A site that sets greasy strand residues beside a polar, arginine-bearing loop asks two things of a binder: to cover nonpolar surface, and to repay every polar group it strips of water. Such a site was presented to a nanobody by a DUF493 domain-containing protein from Phycisphaerae. The structures and outcomes described here were computed rather than measured.

The target sequence was: MNNEMSSARPNFEYPCAWGYSLIAGQESHIHLAIRQTFGQHPVQIGELRKSSGGRWCAVNVDTTVTDESQRKSFLETLRKCVGIRYVL

The starting nanobody was: QVQLVESGGGLVQAGGSLRLSCAASGITSSIPLMGWYRQAPGKERELVAGIIIEDGDTYYADSVKGRFTISRDNAKNTVYLQMNSLKPEDTAVYYCAAISESENYPVYWGQGTQVTVSS

Predicted complex (target, then binder):
């Protein structure tokens, strides 16, 4: 049985709404990552939230993705942006 | 391989409380972040709460802040979600998720536990 470790993730019908939660030490890195990843692609950017200790910023970015390739491409770009600690 | 097992879901009246648990096993390296997501029918999966294991910092979705508390036990392999003042809008399947040491996005997911809040 190959690939039998597959996750319980639901199958998605595209195009669909998709959100990313970006965690970074500085708000400026989050905004840079959004510009680098989405460019002119329409996004809705949520309000900044701070972690309990104040060490981390979190911002939600909501968009529409046209297929799995685009969804994964956005993830791969976001996760490699300078200062982005986690993409949740 | 890492295995995440959720428990504690169920049916509760609005205003009530539930406590979810997520036990992690099979860990061979550190887990830098664990968190809870939820998915209601017809909606996208959303982050509810997370805890950064190395410094203990927590963060919450605005919709649950002040009502939900994420915590961990001293063994660092179990996280909890205390859910107070529950609303019908909190009805969803709740998933535990974890980031592996080599990644910065969730790669381990539990099977989910149903939470239903009746009015």
């Amino acid at each position: 049985m190959n690939n039998e470790m597959s996750s319980a993730r639901p199958n998605f019908e595209y195009p669909c709404a998709w959100g990313y939660s970006l965690i970074a030490g500085q708000e400026s890195h989050i905004h840079l990552a959004i510009r680098q990843t989405f460019g002119q692609h329409p996004v809705q950017i949520g309000e900044l939230r701070k972690s309990s200790g104040g060490r981390w910023c979190a911002v939600n970015v909501d968009t529409t993705v046209t297929d799995e390739s685009q969804r994964k491409s956005f993830l791969e770009t976001l996760r490699k942006c300078v200062g982005i600690r986690y993409v949740l | 391989q890492v295995q995440l097992v959720e428990s504690g879901g169920g049916l509760v009246q609005a205003g009530g409380s539930l406590r979810l648990s997520c036990a992690a096993s099979g860990i061979t390296s550190s887990i830098p972040l664990m968190g809870w997501y939820r998915q209601a029918p017809g909606k996208e999966r959303e982050l509810v709460a997370g805890i950064i294991i190395e410094d203990g910092d927590t963060y919450y979705a605005d919709s649950v802040k002040g009502r939900f508390t994420i915590s961990r036990d001293n063994a660092k392999n179990t996280v909890y979600l205390q859910m107070n003042s529950l609303k019908p809008e909190d009805t969803a399947v709740y998933y535990c998720a974890a980031i592996s040491e080599s990644e910065n996005y969730p790669v381990y997911w539990g099977q989910g536990t149903q939470v239903t809040v009746s009015s």

Numbering runs sequentially along each chain, not by an antibody scheme. At the outset, the binder's CDR2 lay along the target loop from Arg49 to Trp56, while CDR1 and CDR3 met the target's strand residues Tyr86 and Leu88, and CDR3 also reached its helical Arg79. Each round introduced mutations into the best binder so far, called the template.

In the first round, Leu33Phe and Glu103Trp moved predicted binding downward. In CDR1, Leu33 had rested on the target's Tyr86 and Leu88; phenylalanine kept Leu88 but exchanged Tyr86 for Ile23 as the binder shifted. In CDR3, tryptophan gave up a salt bridge to target Arg79 and found no steady partner. Either change could have been costly.

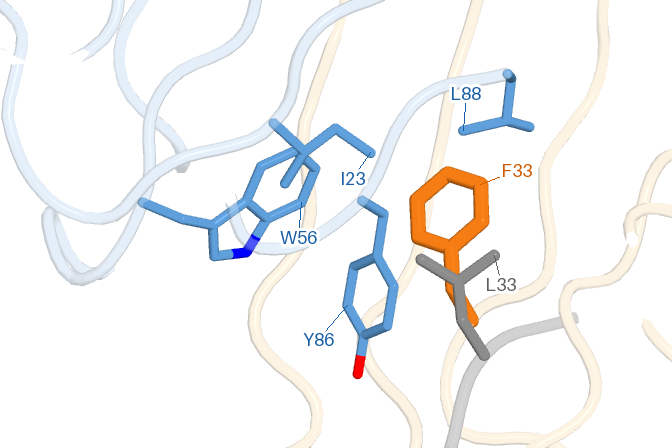
Leu33Phe near target Ile23, Trp56, Tyr86 and Leu88, with the old side chain gray, the new one orange and target residues blue. Here and below, any dashes link polar atoms that lie close in one sampled model; the description keeps to bonds found in a majority of the models.

The modelled interface for Asp57Phe, Asn104Gln and Tyr105Asp was far worse than the template's, and the binder could not be placed reliably. Asp57 had hydrogen-bonded to the target's Ser51 and Gly53 and paired with its Arg55, roles a phenyl ring cannot fill. The other mutations altered CDR3 residues that had lain against target Arg79.

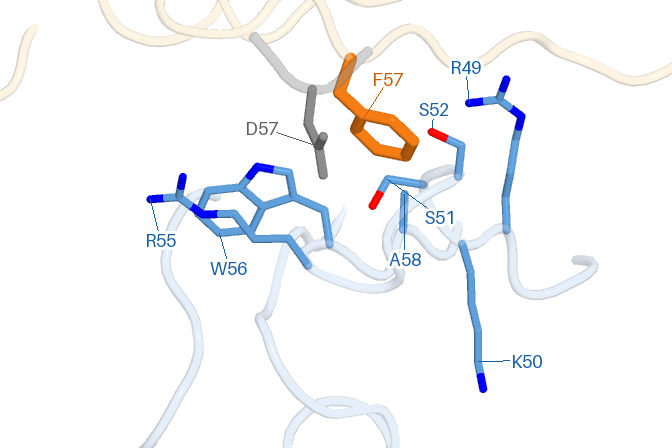
Asp57Phe beside target Arg49, Ser51, Ser52, Arg55 and Trp56.

With Leu33Met, Tyr59Glu and Asn104Ser, the binder's predicted hold was weaker. Methionine added target Ile23 to its contacts, and Glu59 traded the tyrosine's packing on Ile23 and Leu88 for a salt bridge to target Arg49. Ser104 only grazed target Arg79, losing the asparagine's hydrogen bonds to the backbone there and at Val87. The new ion pair apparently did not cover these losses.

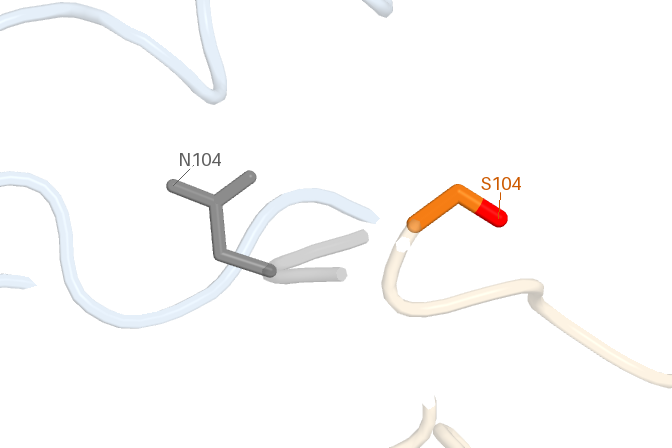
Asn104Ser, with the old binder laid onto the new pose and no target residue near enough to draw.

Computed affinity after Asp55Phe and Asp57Tyr turned out far lower, and no dependable complex emerged. Both CDR2 aspartates had formed salt bridges with target Arg55, and Asp55 had also hydrogen-bonded to target Trp56. Two neutral rings probably offered this polar loop too much bulk and too little charge.

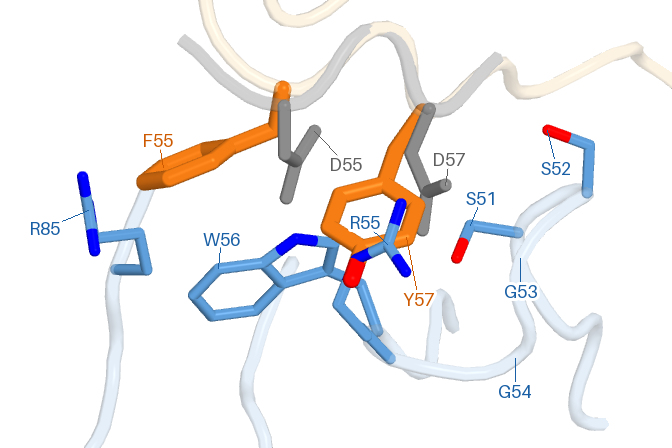
Asp55Phe and Asp57Tyr, laid onto the earlier pose, near target Ser51, Gly53, Arg55 and Trp56.

Carrying Ile52Val and Asp55Trp, the binder was expected to bind far more loosely, and its position was uncertain. Ile52 had packed against the target's Trp56 and Tyr86, which valine, a carbon shorter, might reach less well. Tryptophan again removed the carboxylate at position 55.

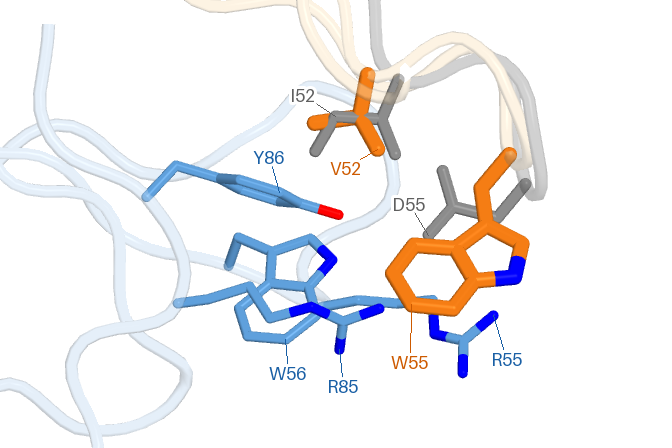
Ile52Val and Asp55Trp near target Arg55, Trp56, Arg85 and Tyr86.

Thr58Ser, Tyr59Pro and Asn104Ser sent modelled binding sharply downward, leaving no credible arrangement of the chains. Thr58 had bonded to target Ser52, partly backbone to backbone. Proline next door may have distorted that stretch while removing the tyrosine's packing, although Asn104 was also lost. The starting design remained the template.

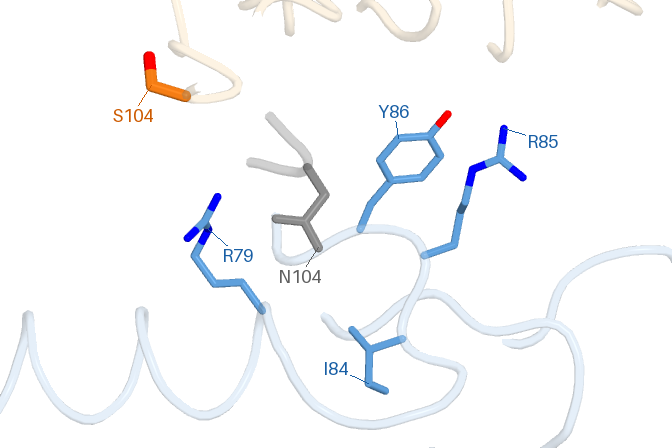
Asn104Ser, laid onto the earlier pose, near target Arg79, Ile84, Arg85 and Tyr86.

The predicted interface for Ile53Phe and Asp57Glu was better than the template's, and both were carried forward. Position 53 made no steady contact before or after. Glu57 kept the hydrogen bonds to target Ser51 and Gly53, but bonded to the backbone of Arg55 in place of the former salt bridge. The extra methylene may have let the carboxylate sit better against the loop's backbone, though the whole binder also shifted and neither mutation was tested alone.

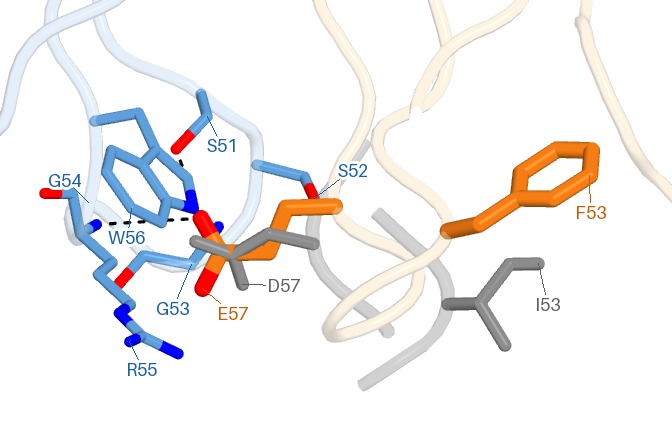
Asp57Glu and Ile53Phe beside the target loop from Ser51 to Trp56.

In the variant with Pro32Ser and Gly56Asp, the computed hold was stronger, and this became the template. In CDR1, serine replaced proline's packing on target Tyr86 with a hydrogen bond, while Asp56 in CDR2 merely brushed target Ser52. The binder resettled, bringing its Ile52 back onto Tyr86 and its Leu47 onto target Leu88, so the benefit may have been partly indirect.

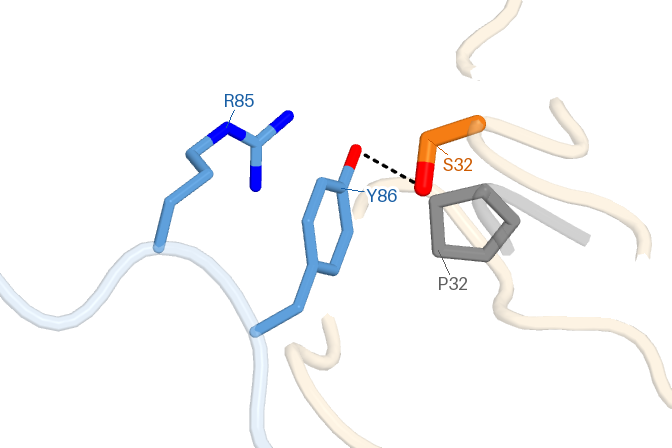
Pro32Ser near target Arg85 and Tyr86.

Predicted affinity following Ser32Tyr and Leu33Thr was far lower. Tyr32 lost the hydrogen bond and scarcely met the target's Arg85 and Tyr86. Thr33 still touched Tyr86 but no longer reached target Leu88. A larger residue had yielded less contact at one position, and a partly polar one probably suited the greasy surface poorly at the other.

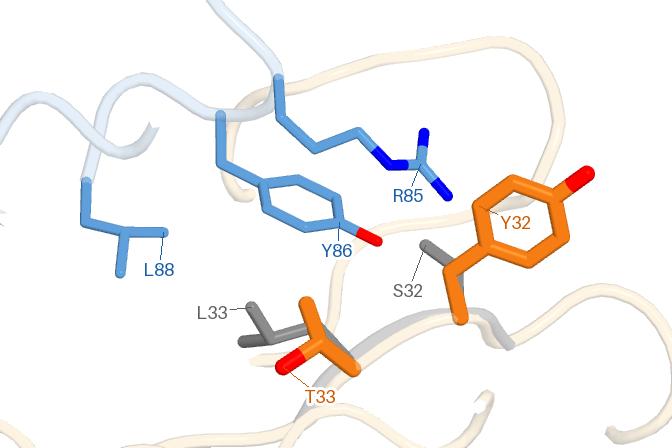
Ser32Tyr and Leu33Thr near target Arg85, Tyr86 and Leu88.

With Ile99Leu and Tyr105Glu in place, the binder was expected to bind more tightly, and both passed into the template. Leu99 in CDR3 packed on target Tyr86 as isoleucine had. Glu105 abandoned the tyrosine's contacts with target Leu75 and Arg79 and only skimmed Lys72. These contacts did not explain the gain, though an accompanying shift gave the binder's Tyr37 and Glu54 hydrogen bonds to target Ser21 and Tyr86, respectively.

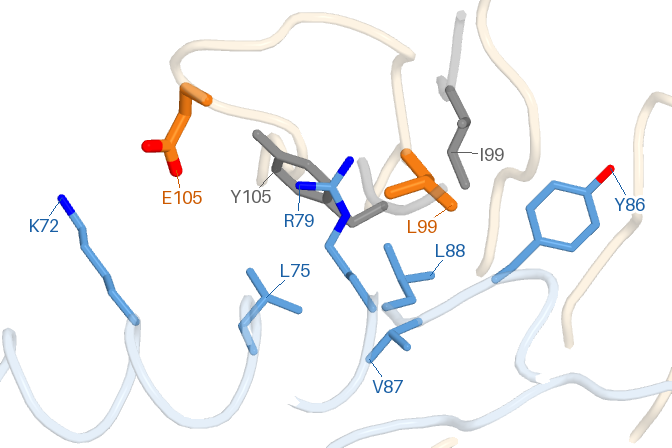
Ile99Leu and Tyr105Glu near target Lys72, Leu75, Arg79, Tyr86 and Leu88.

Per the model, binding after Thr28Ile and Glu105Tyr fell steeply. Position 28 in CDR1 had no lasting contact in either form. The restored tyrosine regained target Leu75 and Arg79, but the binder moved and lost the hydrogen bonds just acquired by its Tyr37 and Glu54. Local packing may have come at the expense of the overall fit.

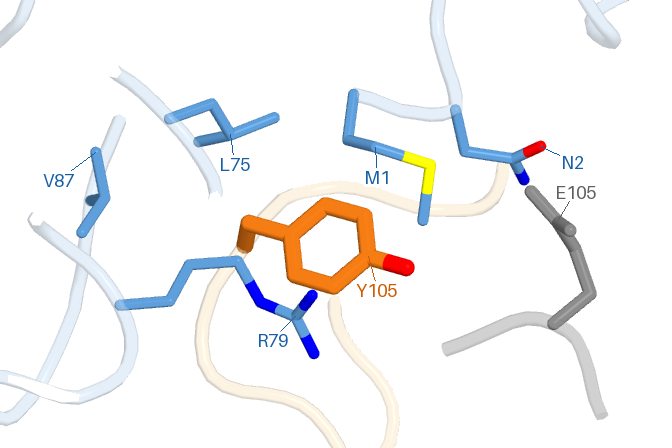
Glu105Tyr, with the old binder laid onto the new pose, near target Leu75, Arg79 and Val87.

The computed interface for Leu33Glu, Asp55Gly and Tyr59Ile was far worse, with no trustworthy placement of the binder. Glutamate put a charge where leucine had met target Tyr86 and Leu88, and glycine erased the side chain that had engaged target Arg55 and Trp56. Isoleucine replaced a ring that by then lay on target Ile23 and Ala58. Any of these might have sufficed.

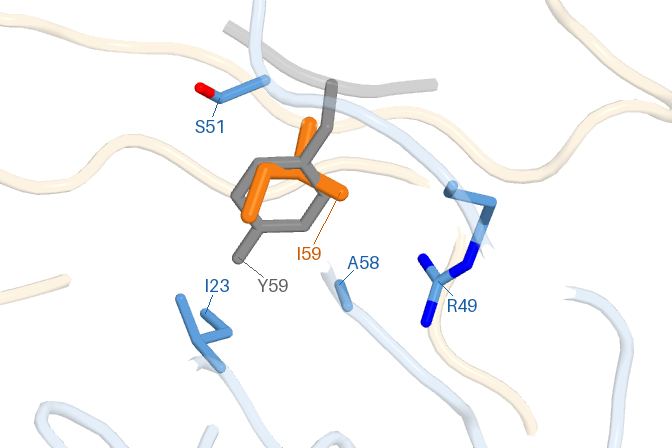
Tyr59Ile near target Ile23, Arg49, Ser51 and Ala58.

In the variant bearing Pro106Ala and Val107Tyr, the predicted hold was much weaker. Alanine lost the proline's packing on target Arg79, while Tyr107 met target Leu88 as valine had. The binder shifted, perhaps to accommodate the ring, which brought no new partner in return.

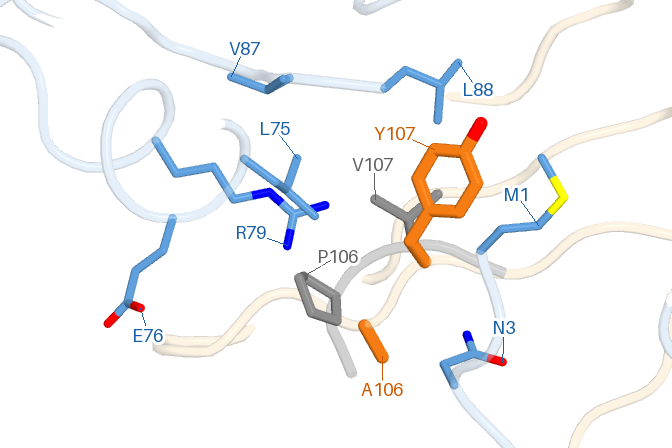
Pro106Ala and Val107Tyr near target Leu75, Arg79, Val87 and Leu88.

Modelled affinity following Ile52Val, Asp55Pro and Tyr59Ser was far lower, and the complex could not be defined with confidence. The mutations trimmed side chains that had covered the target's Trp56, Tyr86, Ile23 and Ala58, and removed a partner for its Arg55. CDR2 had probably lost both packing and polar anchorage.

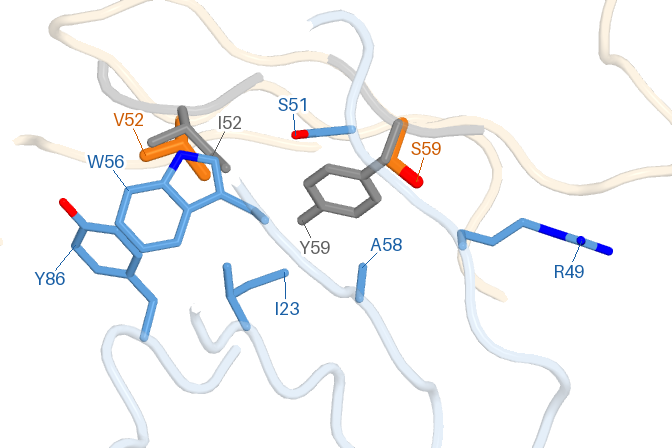
Ile52Val and Tyr59Ser, laid onto the earlier pose, near target Ile23, Trp56, Ala58 and Tyr86.

Given Leu33Val, Glu105Tyr and Pro106Val, the binder was predicted to bind more tightly, and all three entered the template. Val33 preserved the packing on target Tyr86 and Leu88. Val106 left target Arg79, but Tyr105 now lay against it and hydrogen-bonded to the backbone of target Val87. The binder's Glu101 also gained a salt bridge to target Arg85 and contact with Tyr86. Removing proline may have let CDR3 rearrange, which would help explain why the same tyrosine had fared differently beside Pro106.

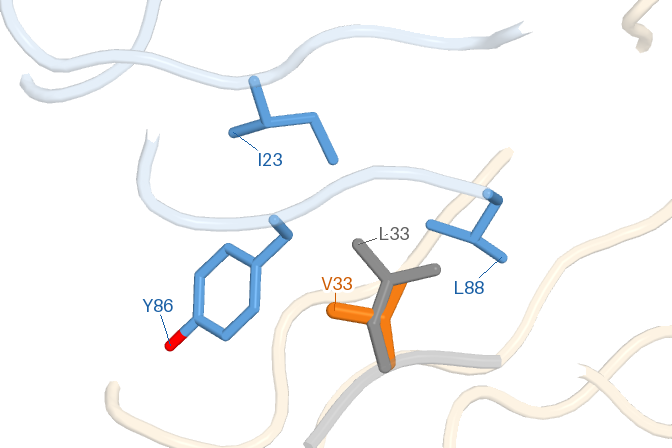
Leu33Val near target Ile23, Tyr86 and Leu88.

Val33Ile and Val107Leu moved computed binding downward. Each added a carbon and kept the same target partners, Tyr86 and Leu88 for position 33 and Leu88 for position 107. Elsewhere, the binder's Tyr105 and Tyr60 lost hydrogen bonds to target Val87 and Arg49, respectively, suggesting that modest extra bulk had disturbed a close fit.

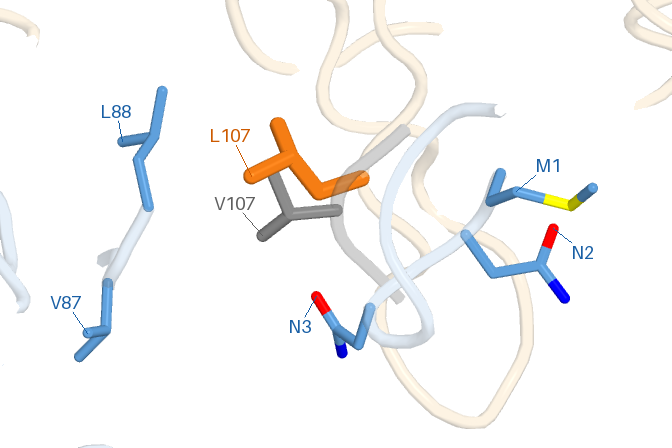
Val107Leu near target Val87, Leu88 and the amino-terminal residues.

The predicted interface for Ile52Arg and Leu99Ile was far worse than the template's, and no reliable binding geometry was found. Leu99 had covered target Tyr86 and Leu88, but isoleucine had been tolerated there in earlier templates. Arginine was thus the likelier cause, placing a long cation against target Trp56 and Tyr86, close to the positive Arg55.

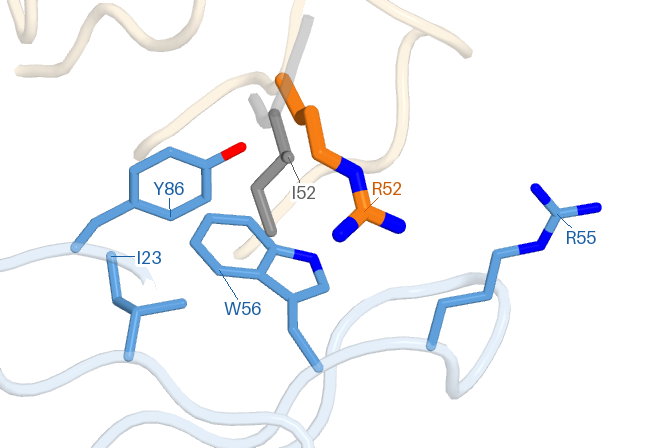
Ile52Arg near target Ile23, Arg55, Trp56 and Tyr86.

With Val33Pro, Glu54Trp and Leu99Ser, the modelled hold was far weaker. Pro33 kept its target contacts and added Ile23. Trp54 lay on target Arg55 and Trp56 but forfeited the glutamate's salt bridges to Arg55 and Arg85 and its hydrogen bond to Tyr86. Ser99 exchanged packing on target Tyr86 and Leu88 for a bond to the Val87 backbone. Both exchanges probably gave up more than they gained.

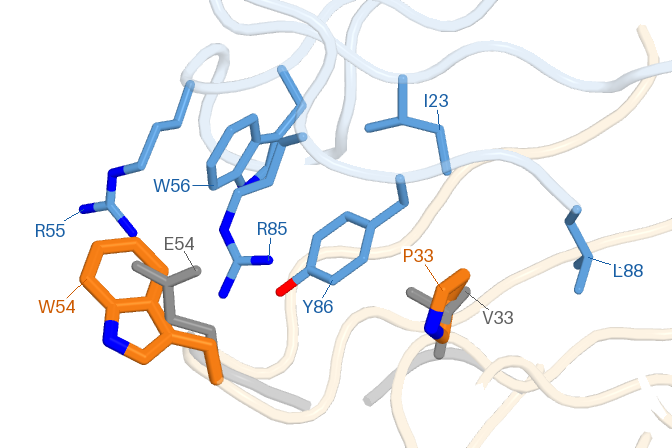
Glu54Trp and Val33Pro near target Ile23, Arg55, Trp56, Arg85, Tyr86 and Leu88.

Predicted affinity following Ser32Pro and Glu101Ala turned out lower. Proline packed on target Tyr86 as serine had, whereas Ala101 lost both the salt bridge to target Arg85 and the contact with Tyr86. The missing carboxylate was the more evident cost, though proline might have contributed.

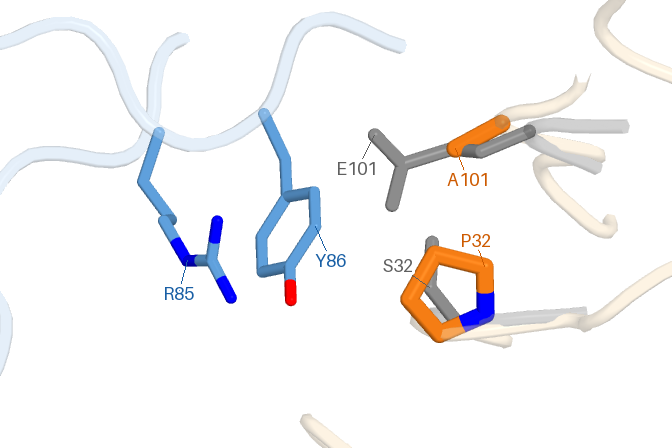
Ser32Pro and Glu101Ala near target Arg85 and Tyr86.

The best design overall was therefore the template formed in the fifteenth round, which differed from the start by Pro32Ser, Leu33Val, Ile53Phe, Gly56Asp, Asp57Glu, Ile99Leu and Pro106Val. Its interface was modelled with confidence, and it was predicted to bind far better than the starting nanobody.

Its sequence was: QVQLVESGGGLVQAGGSLRLSCAASGITSSISVMGWYRQAPGKERELVAGIIFEDDETYYADSVKGRFTISRDNAKNTVYLQMNSLKPEDTAVYYCAALSESENYVVYWGQGTQVTVSS

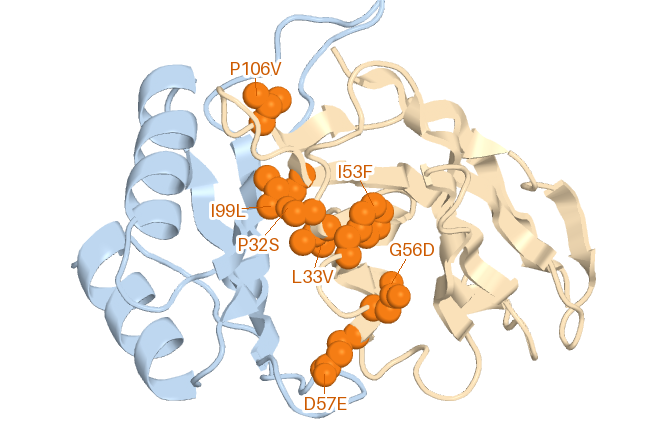
The final complex, with the target pale blue, the binder pale orange and side chains that differ from the start shown as orange spheres.

The predictions favored a binder that covered the target's Tyr86, Leu88 and Trp56 with aliphatic side chains of moderate size, supplied by Val33, Ile52, Leu99 and Val107, with a small Ser32 alongside. Around these they favored carboxylates: the binder's Glu54, Asp55 and Glu101 for the target's Arg55 and Arg85, and its Glu57 for the loop's backbone and Ser51. The binder's Thr58 paired with target Ser52, and its Tyr59 covered Ile23 and Ala58. Tyrosine at binder position 105 served target Arg79 and Val87, but its value depended on its surroundings.

The predictions disfavored aromatic rings in place of the CDR2 acids, charged or polar groups at binder positions 33, 52 and 99, and added bulk at 107. Every variant that replaced the binder's Ile52, Asp55 or Tyr59 fared worse. Because mutations always came in groups, these preferences remain inferences from combinations.